The site on this helix-turn-helix transcriptional regulator from Emticicia posed a problem of mixed chemistry. Its helices set aromatic and aliphatic side chains beside glutamates and lysines, so a binder had to cover nonpolar surface while leaving the nearby charges either paired or exposed to water.

Target sequence: MKLPDKKFIAMTIEIIEANYDNKDFGCPELCEALGMSRSHIHRKIKKAFNTSTSGFILQIRMEKAKEFLMQKNQKISSIAHKVGFSDANYFSRSFSTFYGISPIRYRQMLMKSRD

Starting minibinder, 76 residues: MKTPREQFEEAYQEFEKRAARLRSAYRKAKESGEPSEEDGLLVLEQGAENVVRSLLIKMLRELKKLLIEIDEEESQ

Predicted complex (target, then binder):
Amino acid sequence: MKLPDKKFIAMTIEIIEANYDNKDFGCPELCEALGMSRSHIHRKIKKAFNTSTSGFILQIRMEKAKEFLMQKNQKISSIAHKVGFSDANYFSRSFSTFYGISPIRYRQMLMKSRD
Amino acid sequence: MKTPREQFEEAYQEFEKRAARLRSAYRKAKESGEPSEEDGLLVLEQGAENVVRSLLIKMLRELKKLLIEIDEEESQ
Repeated sequence: MKLPDKKFIAMTIEIIEANYDNKDFGCPELCEALGMSRSHIHRKIKKAFNTSTSGFILQIRMEKAKEFLMQKNQKISSIAHKVGFSDANYFSRSFSTFYGISPIRYRQMLMKSRD
Repeated sequence: MKTPREQFEEAYQEFEKRAARLRSAYRKAKESGEPSEEDGLLVLEQGAENVVRSLLIKMLRELKKLLIEIDEEESQ
């Protein structure tokens, strides 16, 4: 990845990480915060990460979900809401599609490897 | 003493080595149908590019201050 786009990437990550828990945050809100058109942002994200803008937002939400899953006392439904999902079942299916394993099984494997 | 750009390039090369190992681990997991572990990450039969993208995002997040420093130095 070339240096000229790295500042854009850092700003984009920062904005998403400030808003990932908001179920109403998406591509329009990111475009507004960056002051850029949808097509411009999509092109930059596709070049840098080989994914769509909505896929990139989803990626960061799923990474935050993995961080919450390391905490033993958090229910899956609570994690779903903390990462911007209003439906815990939809969150679980999305996580499973994204990583190939359910959130519960992911947590169980993490707890075993730490012991 | 390393410059900010040299520090970033070293981190990026380490990311690329880690990504290559993860992709290899994913190919092995896909062939066997069983999970494996690489660099403390659970490697499953699908989602290899999602995991590699996660590593890149994490690296860029952690190096944000270094990226700003490089931009400032190269703007002068």

All structures and effects on binding were computed, not measured, and may be mistaken.

The starting design served as the current lead. Its helix 3 ran from the target's Q59 and E63, over F49 and I13, to K6 and K7. Helix 1 met the target's N-terminus, and helix 2 lay near target G100.

L56I+R61M+L67M made the modelled interaction much weaker. In the current lead, L56 rested on target F49, R61 formed a salt bridge with target E17, and L67 touched target K6. The variant could not be placed reliably, so the cost of removing a charge could not be separated from that of reshaping the nonpolar side chains.

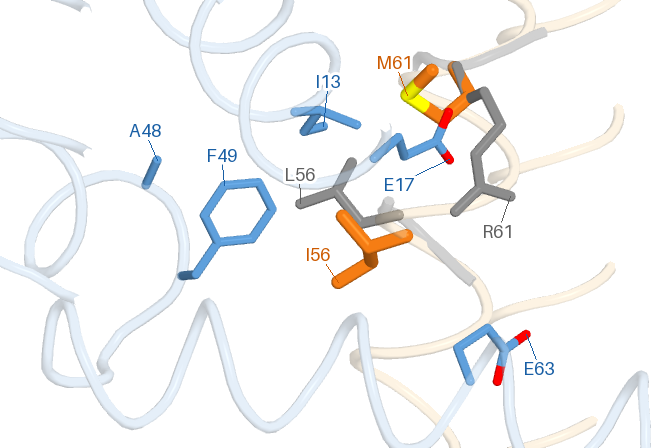
Binder edits R61M and L56I, with old side chains in gray, new ones in orange, and target I13, E17, A48, F49 and E63 in blue. In every panel, a dashed line is a polar contact in that particular model; the text counts only contacts that most of the models share.

I70Y+D71E was predicted to be damaging. Binder I70 had only grazed target L3, whereas the tyrosine lay against target K6. The longer acid at 71 still touched target K7 but lost the salt bridge, which may have outweighed the added packing.

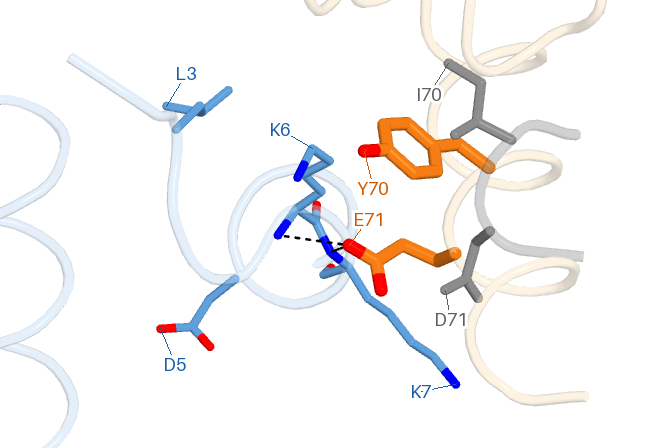
D71E and I70Y beside target L3, D5, K6 and K7.

With L56K+I70Y, the modelled interaction got weaker. The lysine stayed on target F49 and added a hydrogen bond to the backbone of target A48, while the tyrosine settled on target L3 and binder L44 reached target Y99. These apparent gains did not explain the result.

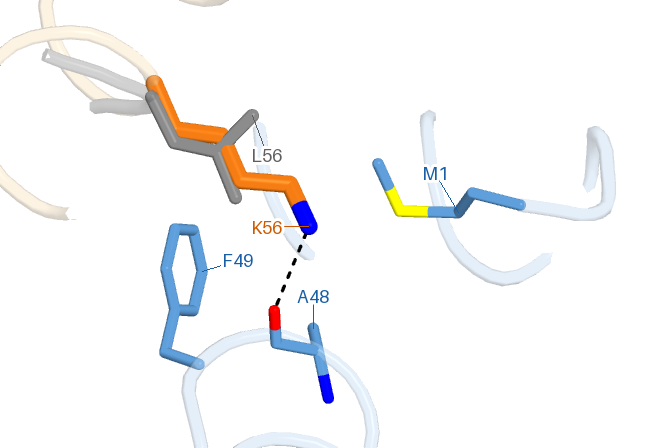
L56K with target M1, A48 and F49.

N50F+R53S+L67Q was predicted to be severely damaging, and no dependable pose emerged. Binder N50 had hydrogen-bonded to the backbone of target F98. Binder R53 had bonded to the target backbone at F49 and N50, and also to target Q59. Serine is too short to span that network, a plausible cause, although the other edits may have contributed.

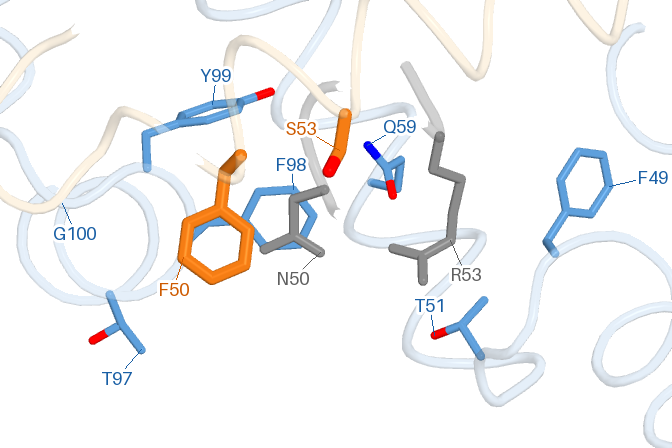
N50F and R53S laid onto the earlier design's pose, near target F49, T51, Q59 and F98.

F8L+N50I left the modelled interaction far weaker, with the binder's position uncertain. The edits removed the ring that lay on target K6 and the amide suited to bonding with the backbone of target F98. Either loss could have mattered.

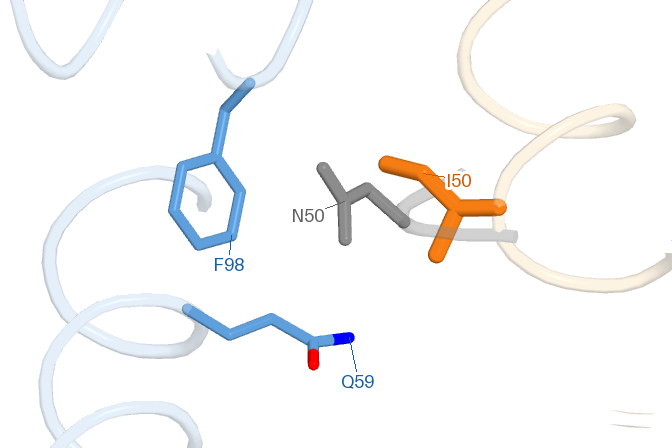
N50I next to target Q59 and F98.

For Y12W+P35M+L44F, the predicted effect was damaging. Binder Y12 had hydrogen-bonded to the backbone of target M1, P35 had touched target M109, and L44 had covered target G100 and I101. Each replacement was larger and might have crowded its site, but there was no trustworthy pose in which to check.

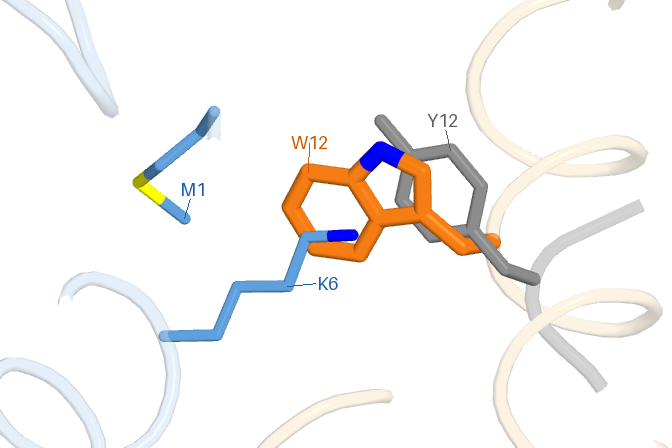
Y12W near target M1 and K6.

L42I+K64Y was predicted to be tolerated, with no real change. The isoleucine kept the packing on target Y106 and M109. The tyrosine stayed on target A10 and exchanged a salt bridge with target E14 for packing and a hydrogen bond, perhaps an even trade. Binder S54 lost its bond to target Q59. Neither edit was retained.

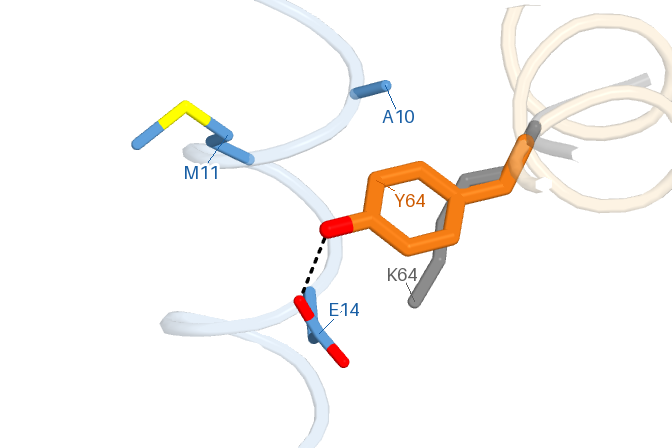
K64Y against target A10, M11 and E14.

Q46N+R61N left the modelled interaction about the same, and the current lead stood. The shorter amide at 46 largely withdrew from target G100. Binder N61 touched target I13 and hydrogen-bonded to target E17 in place of the salt bridge. Removing a positive charge from beside target K64 may have offset the lost pairing.

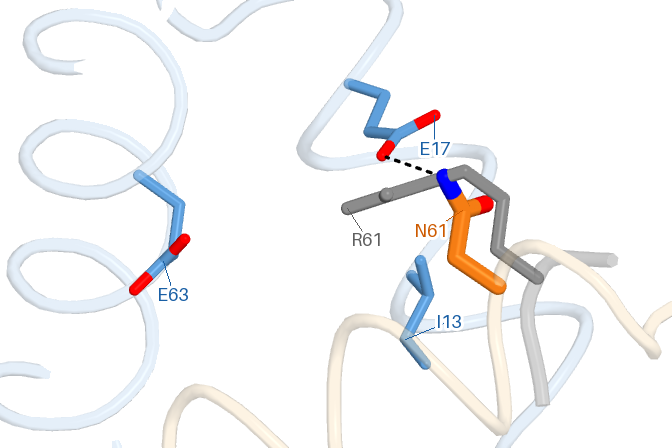
R61N with target I13, E17 and E63.

L56P+R61S weakened the modelled interaction sharply and gave no reliable placement. The edits removed the leucine on target F49 and the arginine paired with target E17. Proline lacks a backbone NH and could have distorted helix 3, though this variant did not isolate it.

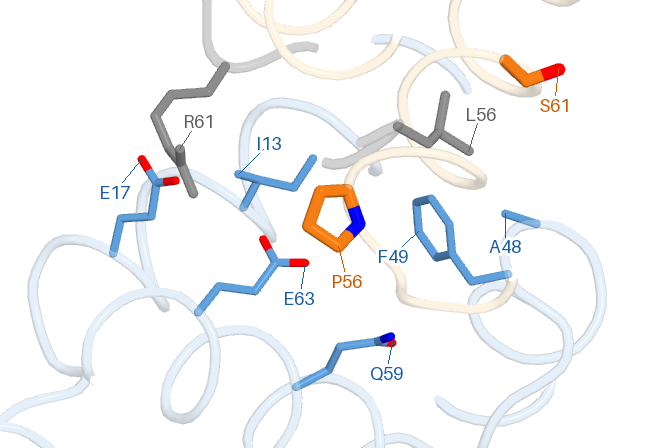
L56P and R61S near target I13, E17, A48 and F49.

R5L+L42P was predicted to be damaging. Binder L5 made fuller contact with target L3, but the proline gave up the packing on target Y106 and M109, possibly by disturbing helix 2. The binder shifted: Y12 met target K6, L67 left it, and S54 stopped packing against target E63.

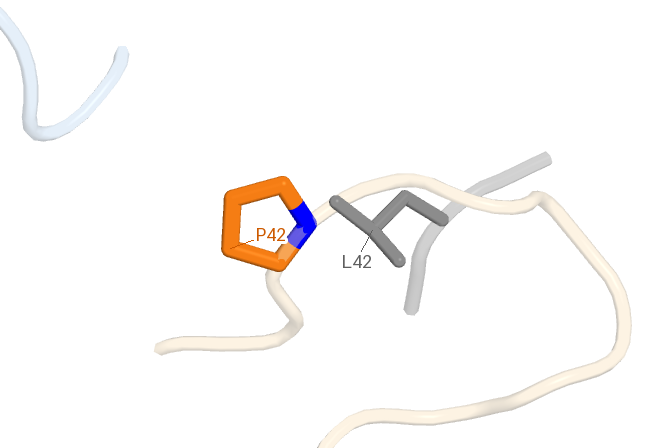
L42P, with the old binder laid onto the new pose.

L56K+I57W+K58R made the modelled interaction stronger and became the current lead. Binder K56 again combined contact with target F49 and a bond to the A48 backbone. The tryptophan kept target I13 and F56 while exchanging F49 and Q59 for I60 and E63. Binder K58 had lacked a steady partner, but arginine formed salt bridges with target E63 and E67. As the pose adjusted, binder F8 reached target M1 and Q46 reached target Y99, while L42 left target M109. The broad indole and the new charge pairing were plausible sources of the gain, but neither was tested alone.

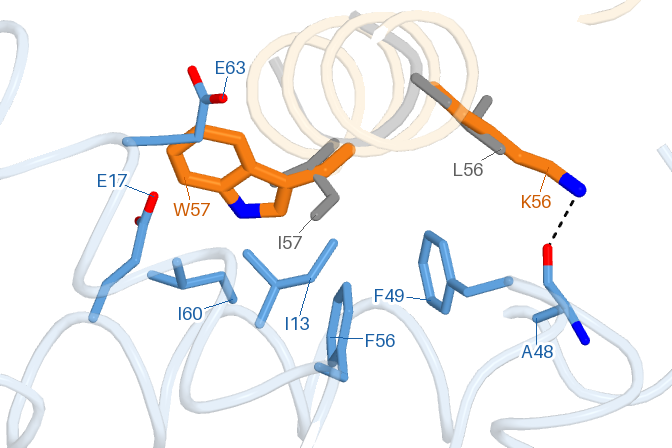
I57W and L56K among target I13, A48, F49, F56, I60 and E63.

With R53V+K64Y, the modelled interaction became much weaker and the pose uncertain. Tyrosine at binder position 64 had been tolerated in an earlier background, so suspicion fell on R53V. Valine could supply neither the arginine's hydrogen bonds nor its reach across target F49, T51 and Q59.

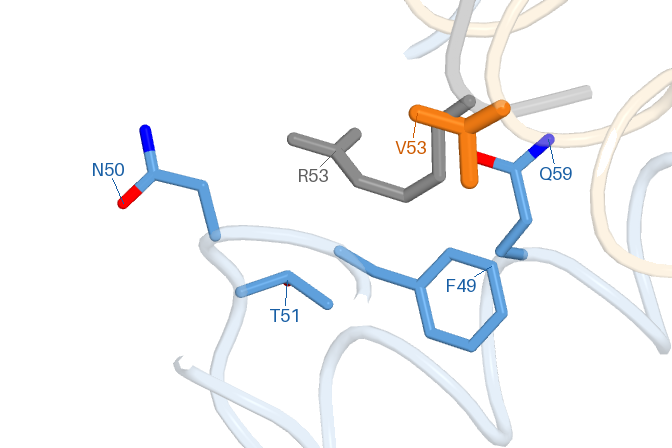
R53V facing target F49, N50, T51 and Q59.

E45R+Q46Y was damaging in the prediction. Binder position 45 went from marginal contact to a hydrogen bond with the backbone of target G100, and the tyrosine extended the packing at target Y99 to F98. The contacts offered no clear reason for the decline.

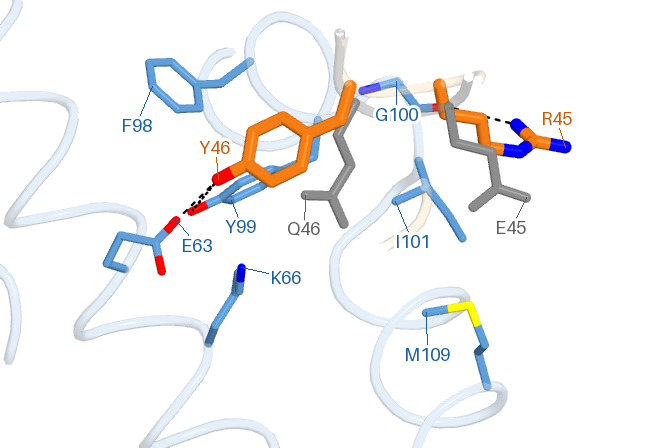
Q46Y and E45R near target F98, Y99 and G100.

E9Q+L60A was predicted to be highly damaging, leaving no well-defined complex. Binder E9 had scarcely reached target L3, whereas L60 had nestled against target M1, I9 and F49. Alanine probably left that hydrophobic patch underfilled.

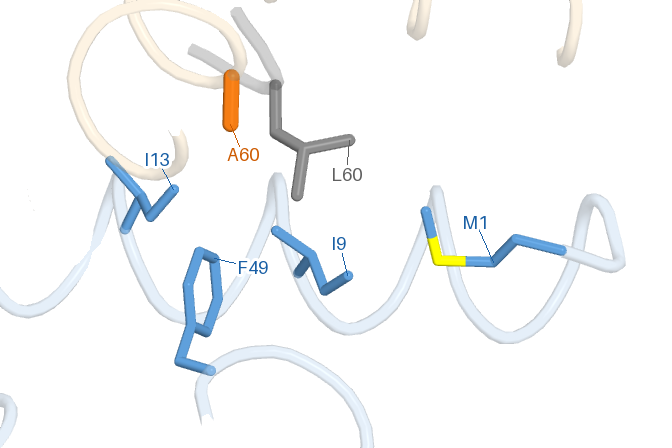
L60A with target M1, I9, I13 and F49.

A11P+D71E was predicted to be advantageous, and both edits entered the current lead. Binder position 11 had no lasting target contact before or after. In this background D71 had merely touched target K7, so there was no salt bridge to lose, and glutamate added hydrogen bonds to the target backbone at K6 and K7. Binder L67 also gained target I9. A carboxylate suits the exposed NH groups at the start of a helix, which may explain the gain, though an indirect effect of the proline remained possible.

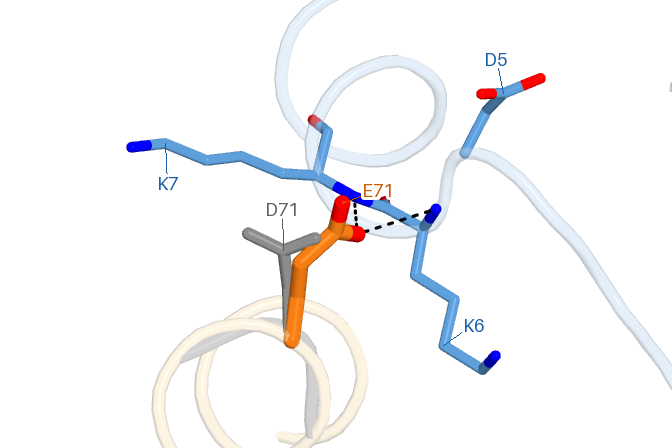
D71E alongside target D5, K6 and K7.

K56M+R61F gave a far weaker modelled interaction with no credible pose. Methionine could not reproduce the lysine's bond to the backbone of target A48, and phenylalanine could not replace the salt bridges that binder R61 now made with target E17 and E67. Nonpolar groups seemed a poor match for one or both sites.

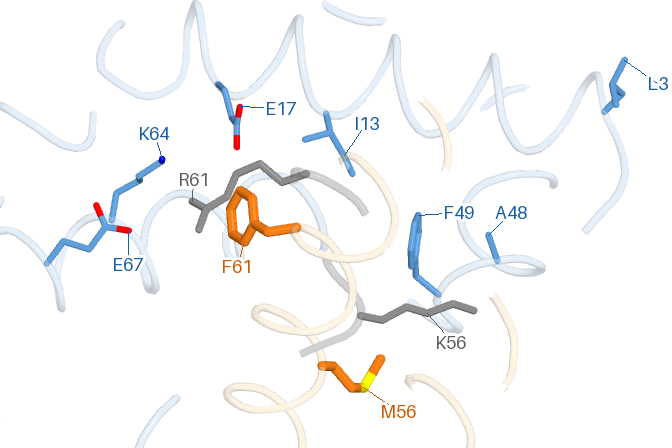
R61F and K56M near target E17, A48, F49, K64 and E67.

W57I+E71D, which restored the starting residues at those positions, made the modelled interaction weaker. In a shifted pose, the isoleucine regained target F49 and Q59 but lost target E63 and K64. The aspartate touched target K7 without the backbone bonds, and binder L67 left target I9. This supported a role for W57, E71 or both.

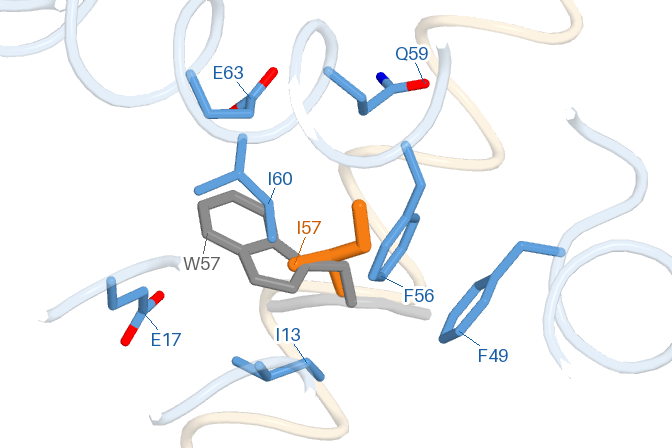
W57I among target I13, F49, F56, Q59, I60 and E63.

With R61S+I70Y, the modelled interaction got stronger, and the variant became the current lead. Serine gave up the arginine's salt bridges but hydrogen-bonded to target E17 and removed the like charge beside target K64. Binder W57 also bonded to target E17, perhaps because its smaller neighbour left room. Y70 lay on target K6, as I70 had in this background, while binder I68 gained packing on target K7 and E74 paired with target K6. Both edits had appeared in variants predicted to be damaging, so their partners and background seemed to matter.

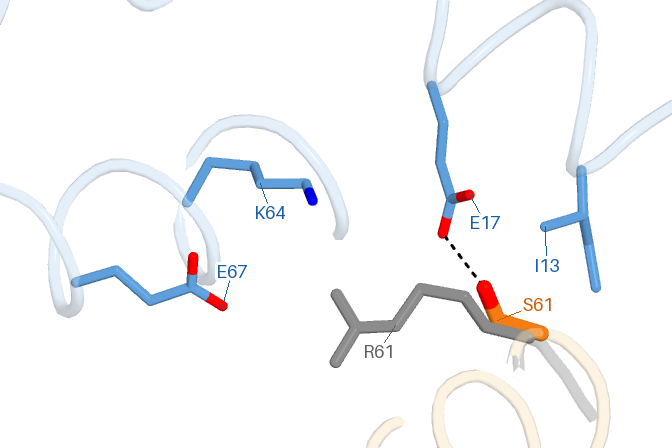
R61S with target I13, E17, K64 and E67.

That variant was the best overall, with a modelled interaction far stronger than at the start. It carried A11P+L56K+I57W+K58R+R61S+I70Y+D71E.

Final sequence: MKTPREQFEEPYQEFEKRAARLRSAYRKAKESGEPSEEDGLLVLEQGAENVVRSLKWRMLSELKKLLIEYEEEESQ

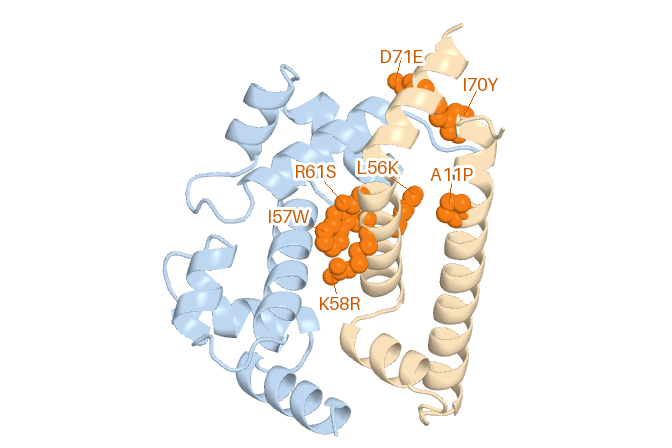
The whole final complex, with the target in pale blue, the binder in pale orange and side chains that differ from the start as orange spheres.

The predictions favored an interface carried by helix 3, although individual roles had to be inferred from grouped edits. Its core was a large aromatic at binder position 57, over target I13, F56 and I60, and a full-sized aliphatic residue at 60, against target I9 and F49. Around these they favored side chains able to reach the target's backbone: arginine at 53, lysine at 56 and, in the later pose, glutamate at 71. The target's acidic rim suited arginine at 58, facing E63 and E67, and a hydrogen-bond donor at 61, facing E17, where a small neutral one sufficed. Binder position 64 met target E14 with either lysine or tyrosine, and acidic residues near the binder's C-terminus complemented target K6 and K7.

The predictions disfavored variants that shortened binder R53 or L60, put nonpolar side chains at 50 or 61, or placed proline at the contacting helical positions 42 and 56. Variants with bulkier residues along helix 2 brought no predicted benefit, even when they added contacts.